Nanobody variants against recombination endonuclease VII

The target is recombination endonuclease VII from Actinomycetes, possibly a single domain of it: MCETCRKKTRSKASHEARVTATYGLLAGEYDQLFKAQGGVCAGCLQPRTQRLSVDHDHKSQLVRGLLCRRCNGHVLPYSKDSPETLRRLADYLENPPALRILGKRYYQGEDKSKRKRKKRNVVR

The starting nanobody, numbered sequentially and not by an antibody scheme: EVQLVESGGGLVQPGGSLRLSCAASGRTVSEIYMAWYRQAPGKGRELVAGINPLGSTKYADSVKGRFTISRDNAKNTLYLQMNSLRPEDTAVYYCVALEVLGFDSDGGEYELKLYWGQGTLVTVSS

This is the structural model for those sequences.
């Protein structure tokens, strides 16, 4: 077995051992989910070259699907896994109260997205 | 191998409608992620809409509410219904399919291959 072939075999075996140990998926079940999702994140539908994360409901421990790091690590946790919060925020974005109450008003401040990002103070 | 052939492009007035079709072969359209991308003159390619095997859809913000992606499994065809067309929708539209191959050499990431159709030109002229 060539070195590249051996490396691929070890990596797949390590991945399956990890998903079985942590999430209770049987051999091949991660691949089955990945193919069923079309190789994309189930949340944002973005194709990823990196392995998608197995998502679980933190209350029931139920495995729900495969998500990218942004959806699994940021979007869901910051919304506290709340469908109501996510729906309310979606409605907010589509029908902002300021537009409804005041009409169009535009931000007049400095565009902070164009500032150099302030480096975090690191005490060494 | 996946083969993709687009049709349905053309010249249309602002506010008009077109339906793009993408006939696929080599794979069943319901088994893979499929998408429409577009490329305006002098610009990069951008995602317009995507659909996964589970039926979940995604749209670019610029087309939400106006465009609908769908598929017909019996005809093995992907569609893009485009309504309320605007001049800025003028572009070559590409049908795209994503094939999941296998793990690559770097620790279990999947090998993914994109297949592109030839493109169909949509011109929205005011």
């Amino acid at each position: 077995m060539c070195e590249t072939c051996r490396k691929k075999t070890r990596s797949k075996a390590s991945h399956e051992a990890r998903v079985t140990a942590t999430y209770g998926l049987l051999a091949g079940e991660y691949d089955q989910l990945f193919k069923a999702q079309g190789g994309v994140c189930a949340g944002c539908l973005q194709p990823r070259t990196q392995r998608l994360s197995v998502d679980h409901d933190h209350k029931s421990q139920l495995v729900r699907g495969l998500l990218c790091r942004r959806c699994n690590g940021h979007v869901l946790p910051y919304s506290k896994d709340s469908p109501e919060t996510l729906r309310r925020l979606a409605d907010y974005l589509e029908n902002p109260p300021a537009l409804r109450i005041l009409g169009k008003r535009y931000y007049q401040g400095e565009d902070k997205s164009k500032r150099k990002r302030k480096k975090r103070n690191v005490v060494r | 191998e996946v083969q993709l052939v687009e049709s349905g492009g053309g010249l249309v007035q602002p506010g008009g409608s077109l339906r793009l079709s993408c006939a696929a072969s080599g794979r069943t359209v319901s088994e893979i992620y499929m998408a429409w991308y577009r490329q305006a003159p002098g610009k990069g390619r951008e995602l317009v809409a995507g659909i996964n095997p589970l039926g979940s859809t995604k749209y670019a913000d610029s087309v939400k509410g106006r465009f609908t992606i769908s598929r017909d499994n019996a005809k093995n065809t992907l569609y893009l219904q485009m309504n309320s067309l605007r001049p800025e929708d003028t572009a070559v539209y590409y049908c795209v399919a994503l094939e999941v191959l296998g793990f690559d050499s770097d620790g279990g990431e999947y090998e993914l291959k994109l297949y592109w159709g030839q493109g169909t030109l949509v011109t929205v002229s005011s």

All structures and binding outcomes here are predictions from modelled interfaces, not measurements.

The starting nanobody is the first baseline. E31Y replaces its Glu31, a CDR1 residue that only grazes target Lys35. With E31Y, the modelled complex seems far more loosely bound. The variant has no reliable pose, and so faint a contact hardly explains the loss, though the glutamate may supply a longer-range attraction to the lysine.

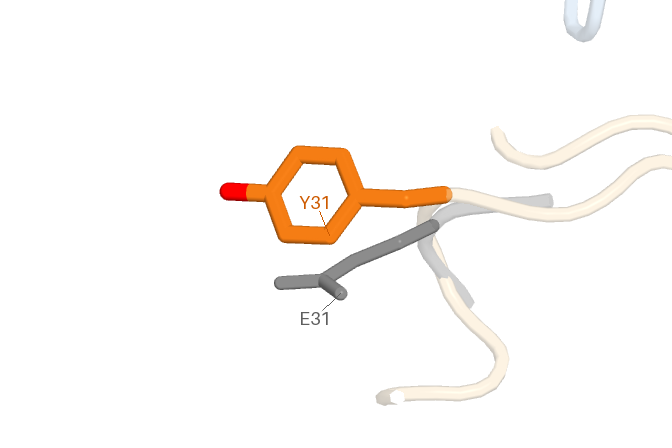
E31Y is laid onto the baseline pose, with the old side chain gray and the new one orange; target residues, blue in close-ups, are too distant to be drawn here. Each close-up shows one of several predicted models, with close polar atoms joined by dashes; the description keeps to bonds found in a majority of the models.

Y110F removes the hydroxyl from CDR3 Tyr110, which lies against target Tyr30, Asp31 and Phe34 and hydrogen bonds to Asp31. The predicted interface after Y110F is plausibly less stable. The nanobody can no longer be placed with confidence. Since phenylalanine keeps the ring, the missing bond to Asp31 is the likely cause.

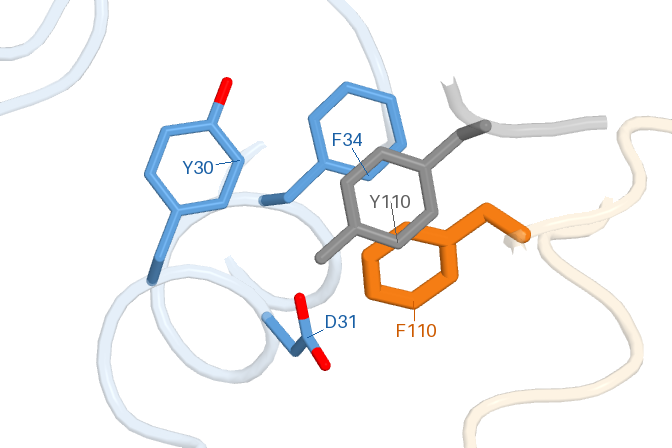
Y110F is shown with target Tyr30, Asp31 and Phe34.

L112S puts serine in place of CDR3 Leu112, which rests on Phe34 in a target helix. The prediction is a far worse binder. No dependable pose emerges, but a small polar side chain probably cannot cover the aromatic ring as leucine does.

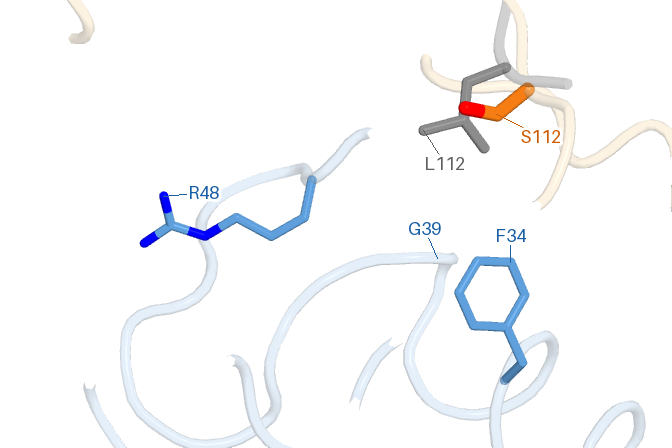
L112S is shown with target Phe34, Gly39 and Arg48.

K58N changes CDR2 Lys58, which hydrogen bonds to the backbone of target Cys44 and lies along Leu45 in the same loop. With K58N, the computed complex seems more loosely bound. Its geometry is uncertain. Asparagine can also donate a hydrogen bond, but may be too short to reach that backbone or cover the leucine.

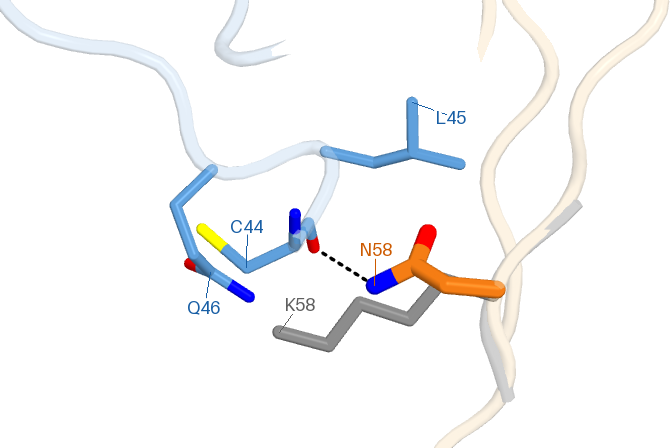
K58N is shown with target Cys44, Leu45 and Gln46.

V100I adds one carbon to CDR3 Val100, which touches target Phe34. The modelled interface after V100I is plausibly more stable, and this variant becomes the baseline. Ile100 keeps Phe34 and also reaches target Lys35 and Gly39. It likely fills more of the space where the helix gives way to a loop, while staying branched and nonpolar.

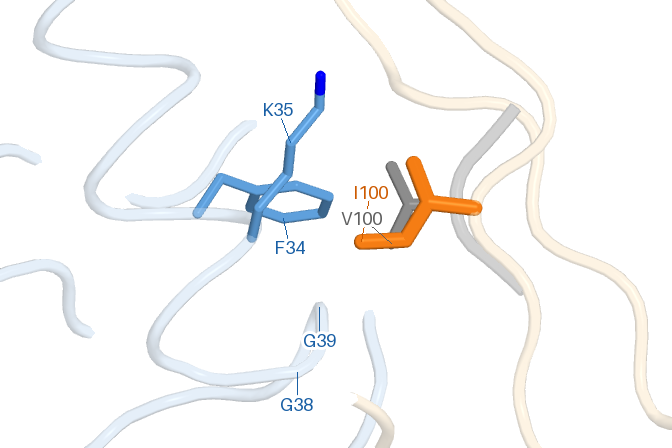
V100I is shown with target Phe34, Lys35, Gly38 and Gly39.

Y33L+Y110K replaces two nanobody tyrosines. Tyr33 in CDR1 sits against target Gly38 and Val40, while Tyr110 touches target Tyr30 and Phe34 and bonds to Asp31. The pair gives a far worse predicted binder and is not kept. There is no trustworthy pose to inspect. Losing flat aromatic surfaces may outweigh any attraction between the new lysine and Asp31, but neither replacement can be blamed alone.

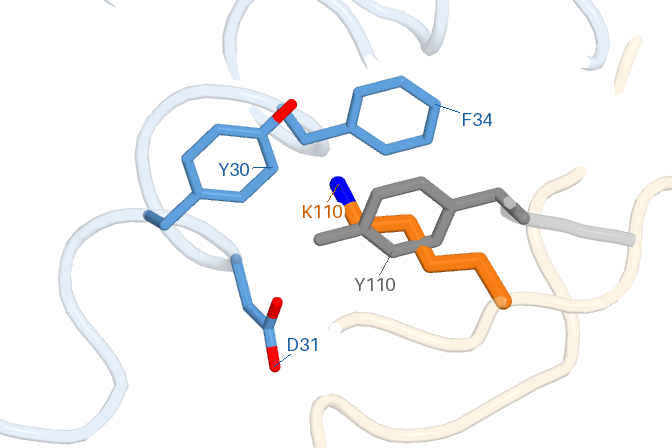
Y110K is laid onto the baseline pose beside target Tyr30, Asp31 and Phe34.

G108E gives an acidic side chain to CDR3 Gly108, which in this baseline only brushes target Arg51. With G108E, the predicted complex seems more loosely bound, so glycine stays. Glu108 makes a backbone-to-backbone hydrogen bond with Arg51 but no salt bridge. Nanobody Asn52, Leu54 and Phe103 gain contacts with target Gln37, Ala36 and Arg51 respectively, while nanobody Leu112 leaves target Phe34. Replacing a flexible glycine may shift CDR3 enough to sacrifice packing worth more than those gains.

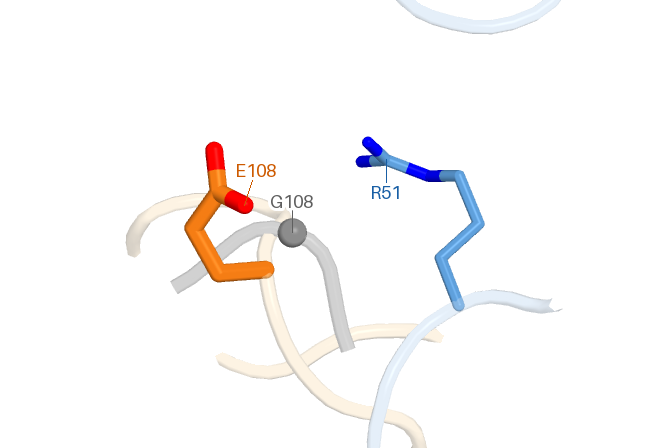
G108E is shown with target Arg51, with the baseline nanobody laid onto the variant's pose.

T57I+S105E changes CDR2 Thr57, which is scarcely in contact with target Leu45, and CDR3 Ser105, which touches target Lys12 and bonds through its own backbone to target Ser11. The computed interface after T57I+S105E is plausibly more stable, and both replacements join V100I in the baseline. Ile57 remains at the fringe of Leu45, while Glu105 hydrogen bonds to the backbone of Lys12. Nanobody Asn52, Leu54 and Phe103 gain packing against target Gln37, Ala36 and Ser11 respectively. An acid may suit this lysine- and arginine-rich stretch of the target, though the effects of the two replacements cannot be separated.

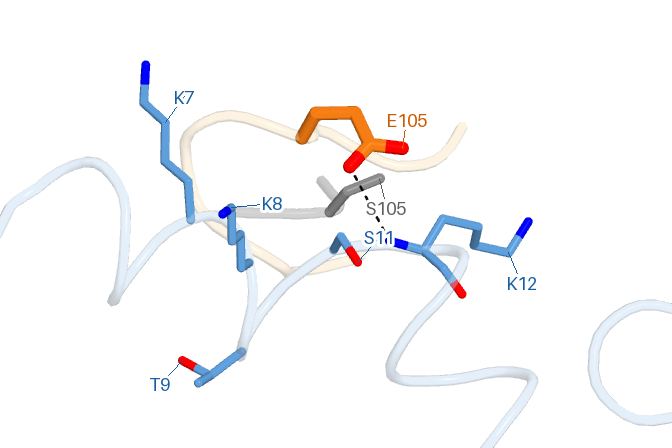
S105E is shown with target Lys7, Lys8, Thr9, Ser11 and Lys12.

G107T replaces CDR3 Gly107, which lies just within reach of target Arg10. The result is a better predicted binder, which becomes the baseline. Thr107 still hardly meets Arg10, so its own contacts do not explain the gain. Elsewhere, nanobody Leu98 settles against target Gly39, and Tyr110 adds a hydrogen bond to target His15. Threonine may restrict the loop to a shape that positions these residues better.

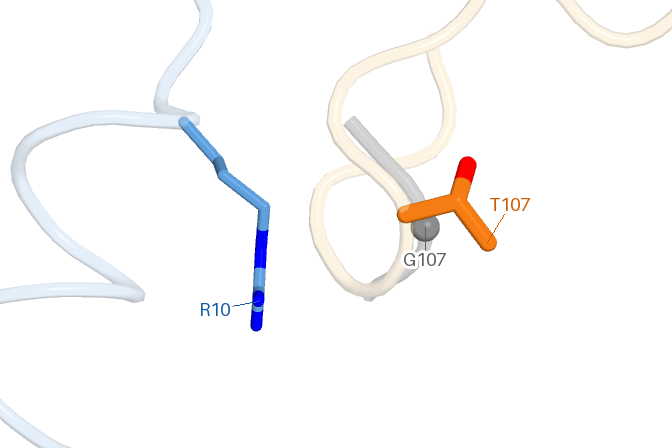
G107T is shown with target Arg10.

Y33F removes the hydroxyl from nanobody Tyr33, which covers target Gly38 and Val40. With Y33F, the modelled complex seems about as tightly bound, and the baseline keeps tyrosine. Phe33 makes the same contacts, suggesting that the ring does the work here, whereas position 110 appears to need its hydroxyl too.

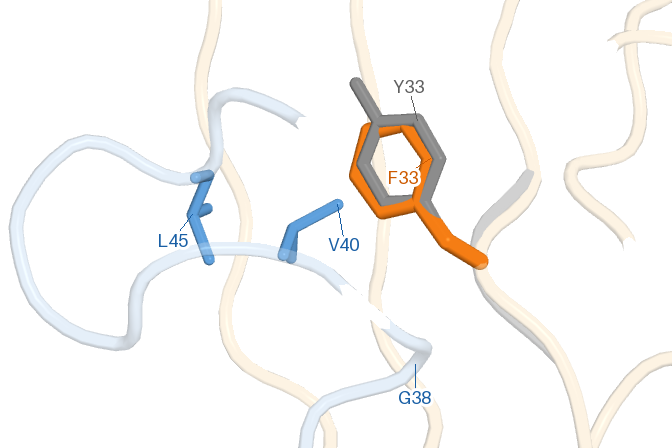
Y33F is shown with target Gly38, Val40 and Leu45.

S56L+Y110R changes CDR2 Ser56, which touches target Leu45, along with Tyr110, which now bonds to target His15 and Asp31 and nestles among Tyr30, Asp31, Phe34 and Arg51. The predicted interface after S56L+Y110R is plausibly less stable, and neither replacement is kept. Leu56 reaches target Ala42 as well as Leu45. Arg110 forms a salt bridge with Asp31 and still touches Phe34, but brings its positive charge close to target Lys35. Nanobody Asn52 and Leu54 gain interactions with target Gln37, and Thr107 with target Ser11, while Leu98, Phe103 and Glu105 each give up an interaction. Charge repulsion and the loss of the tyrosine's fit may outweigh the salt bridge, although Leu56 could also contribute.

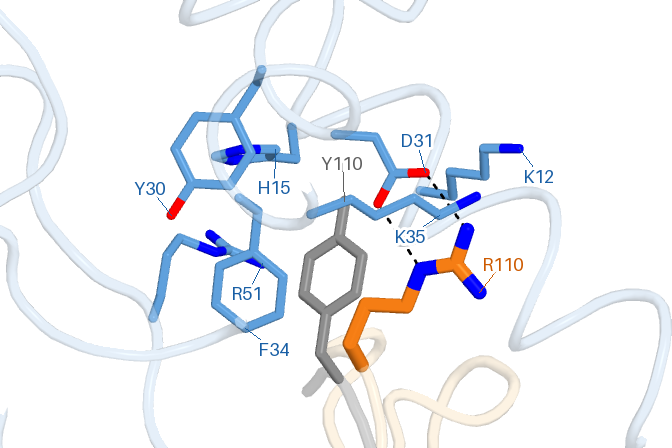
Y110R is shown with target Lys12, His15, Tyr30, Asp31, Phe34, Lys35 and Arg51.

Y33S+L98K alters nanobody residues that face the same target loop: Tyr33 meets Gly38 and Val40, and CDR3 Leu98 meets Gly39. This pair is expected to make a far worse binder, and the baseline stands. The model settles on no convincing pose. Removing a ring and adding a charge could each spoil the packing over this uncharged patch.

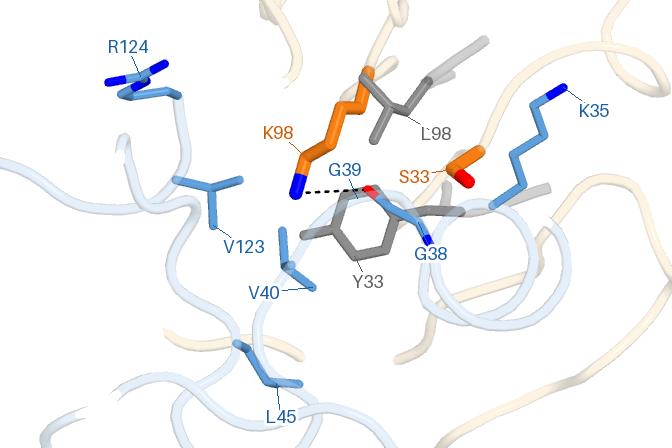
Y33S+L98K is shown with target residues including Lys35, Gly38, Gly39, Val40 and Leu45.

F103P+E109D falls within CDR3. Phe103 lies against target Ser11 and Lys12, while Glu109 touches target Gln50 and holds Arg51 by a salt bridge and a hydrogen bond to its backbone. With F103P+E109D, the computed complex seems more loosely bound, and the pair is dropped. Pro103 only skims target Asp31. Asp109 keeps the salt bridge but loses the glutamate's other contacts, perhaps because it is shorter. Nanobody Glu105 and Asp106 lose their bonds to target Lys12 and Arg10, and Leu98 moves from target Gly39 to Pro47. New contacts from Ile100 to target Lys35 and from Thr107 to Arg51 apparently do not compensate. Proline may also reshape the loop, but its share is not isolated.

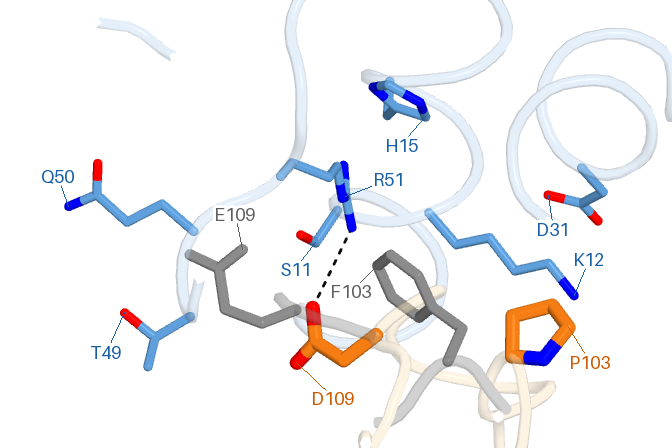
F103P+E109D is shown with target Ser11, Lys12, His15, Asp31, Thr49, Gln50 and Arg51.

F103T+E109W again replaces the phenylalanine on target Ser11 and Lys12 and the glutamate on target Gln50 and Arg51. The modelled interface after F103T+E109W is plausibly less stable, leaving the baseline unchanged. Thr103 makes only marginal contact with Lys12. Trp109 spreads across target Tyr30, Phe34, Gln50, Arg51 and Leu52, and Ile100 regains target Lys35. However, the salt bridge is gone, as are the bonds from nanobody Glu105, Asp106 and Tyr110 to target Lys12, Arg10 and His15 respectively. Broader packing probably fails to repay the combined loss of polar contacts and the Phe103 ring.

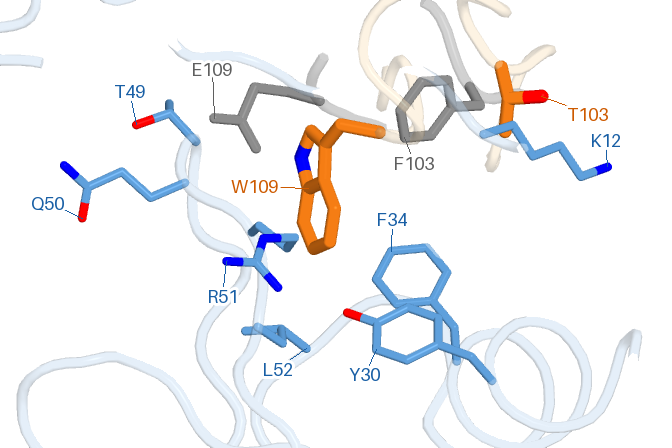
F103T+E109W is shown with target Lys12, Tyr30, Phe34, Thr49, Gln50, Arg51 and Leu52.

P53I+F103R changes CDR2 Pro53, which fits against target Ala36, Gln37 and Gly38 at the end of a helix, and Phe103, which rests on target Ser11 and Lys12. The prediction is a far worse binder, and it is not carried forward. Without a reliable pose the reasons are tentative: isoleucine may disturb the shape of CDR2, and arginine may be repelled by the basic stretch around Lys12.

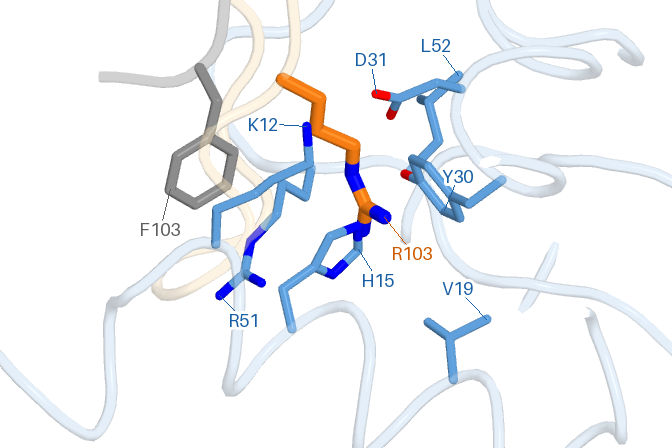
F103R is laid onto the baseline pose among target Lys12, His15, Val19, Tyr30, Asp31, Arg51 and Leu52.

The best design of the series carries T57I+V100I+S105E+G107T, has a confidently modelled interface, and is predicted to bind far better than the start: EVQLVESGGGLVQPGGSLRLSCAASGRTVSEIYMAWYRQAPGKGRELVAGINPLGSIKYADSVKGRFTISRDNAKNTLYLQMNSLRPEDTAVYYCVALEILGFDEDTGEYELKLYWGQGTLVTVSS

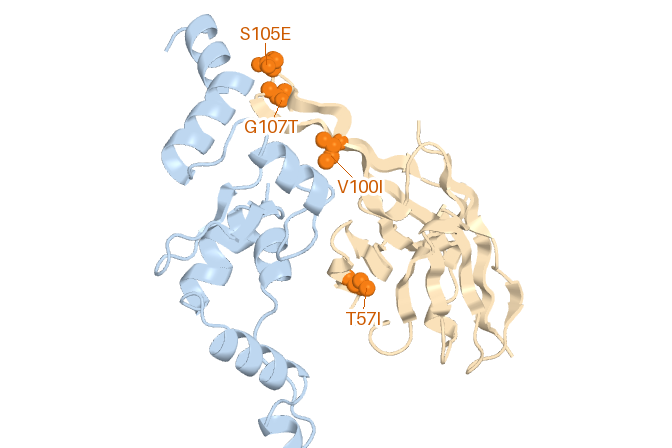
The whole final complex is shown with the target pale blue, the nanobody pale orange and the side chains that differ from the start as orange spheres.

The predictions favor a binder that surrounds target Phe34 with nonpolar side chains, here Ile100, Leu112 and the ring of Tyr110, whose hydroxyl suits target His15 and Asp31. Over target Gly38 and Val40 they favor an aromatic residue at nanobody position 33, either tyrosine or phenylalanine, and at target Cys44 and Leu45 a long hydrogen bond donor such as Lys58. They also prefer nanobody Glu31, Thr107 and Gly108, the latter two perhaps for loop shape. With less certainty, because the evidence comes from paired replacements, they support Pro53, Leu98 and Phe103 for packing, Glu109 against target Arg51, and Glu105 near target Lys12, accompanied by Ile57.

The changes to avoid, by these predictions, are small polar or charged side chains at the packing positions, new positive charge beside the target's lysines, and added bulk that costs established hydrogen bonds and salt bridges.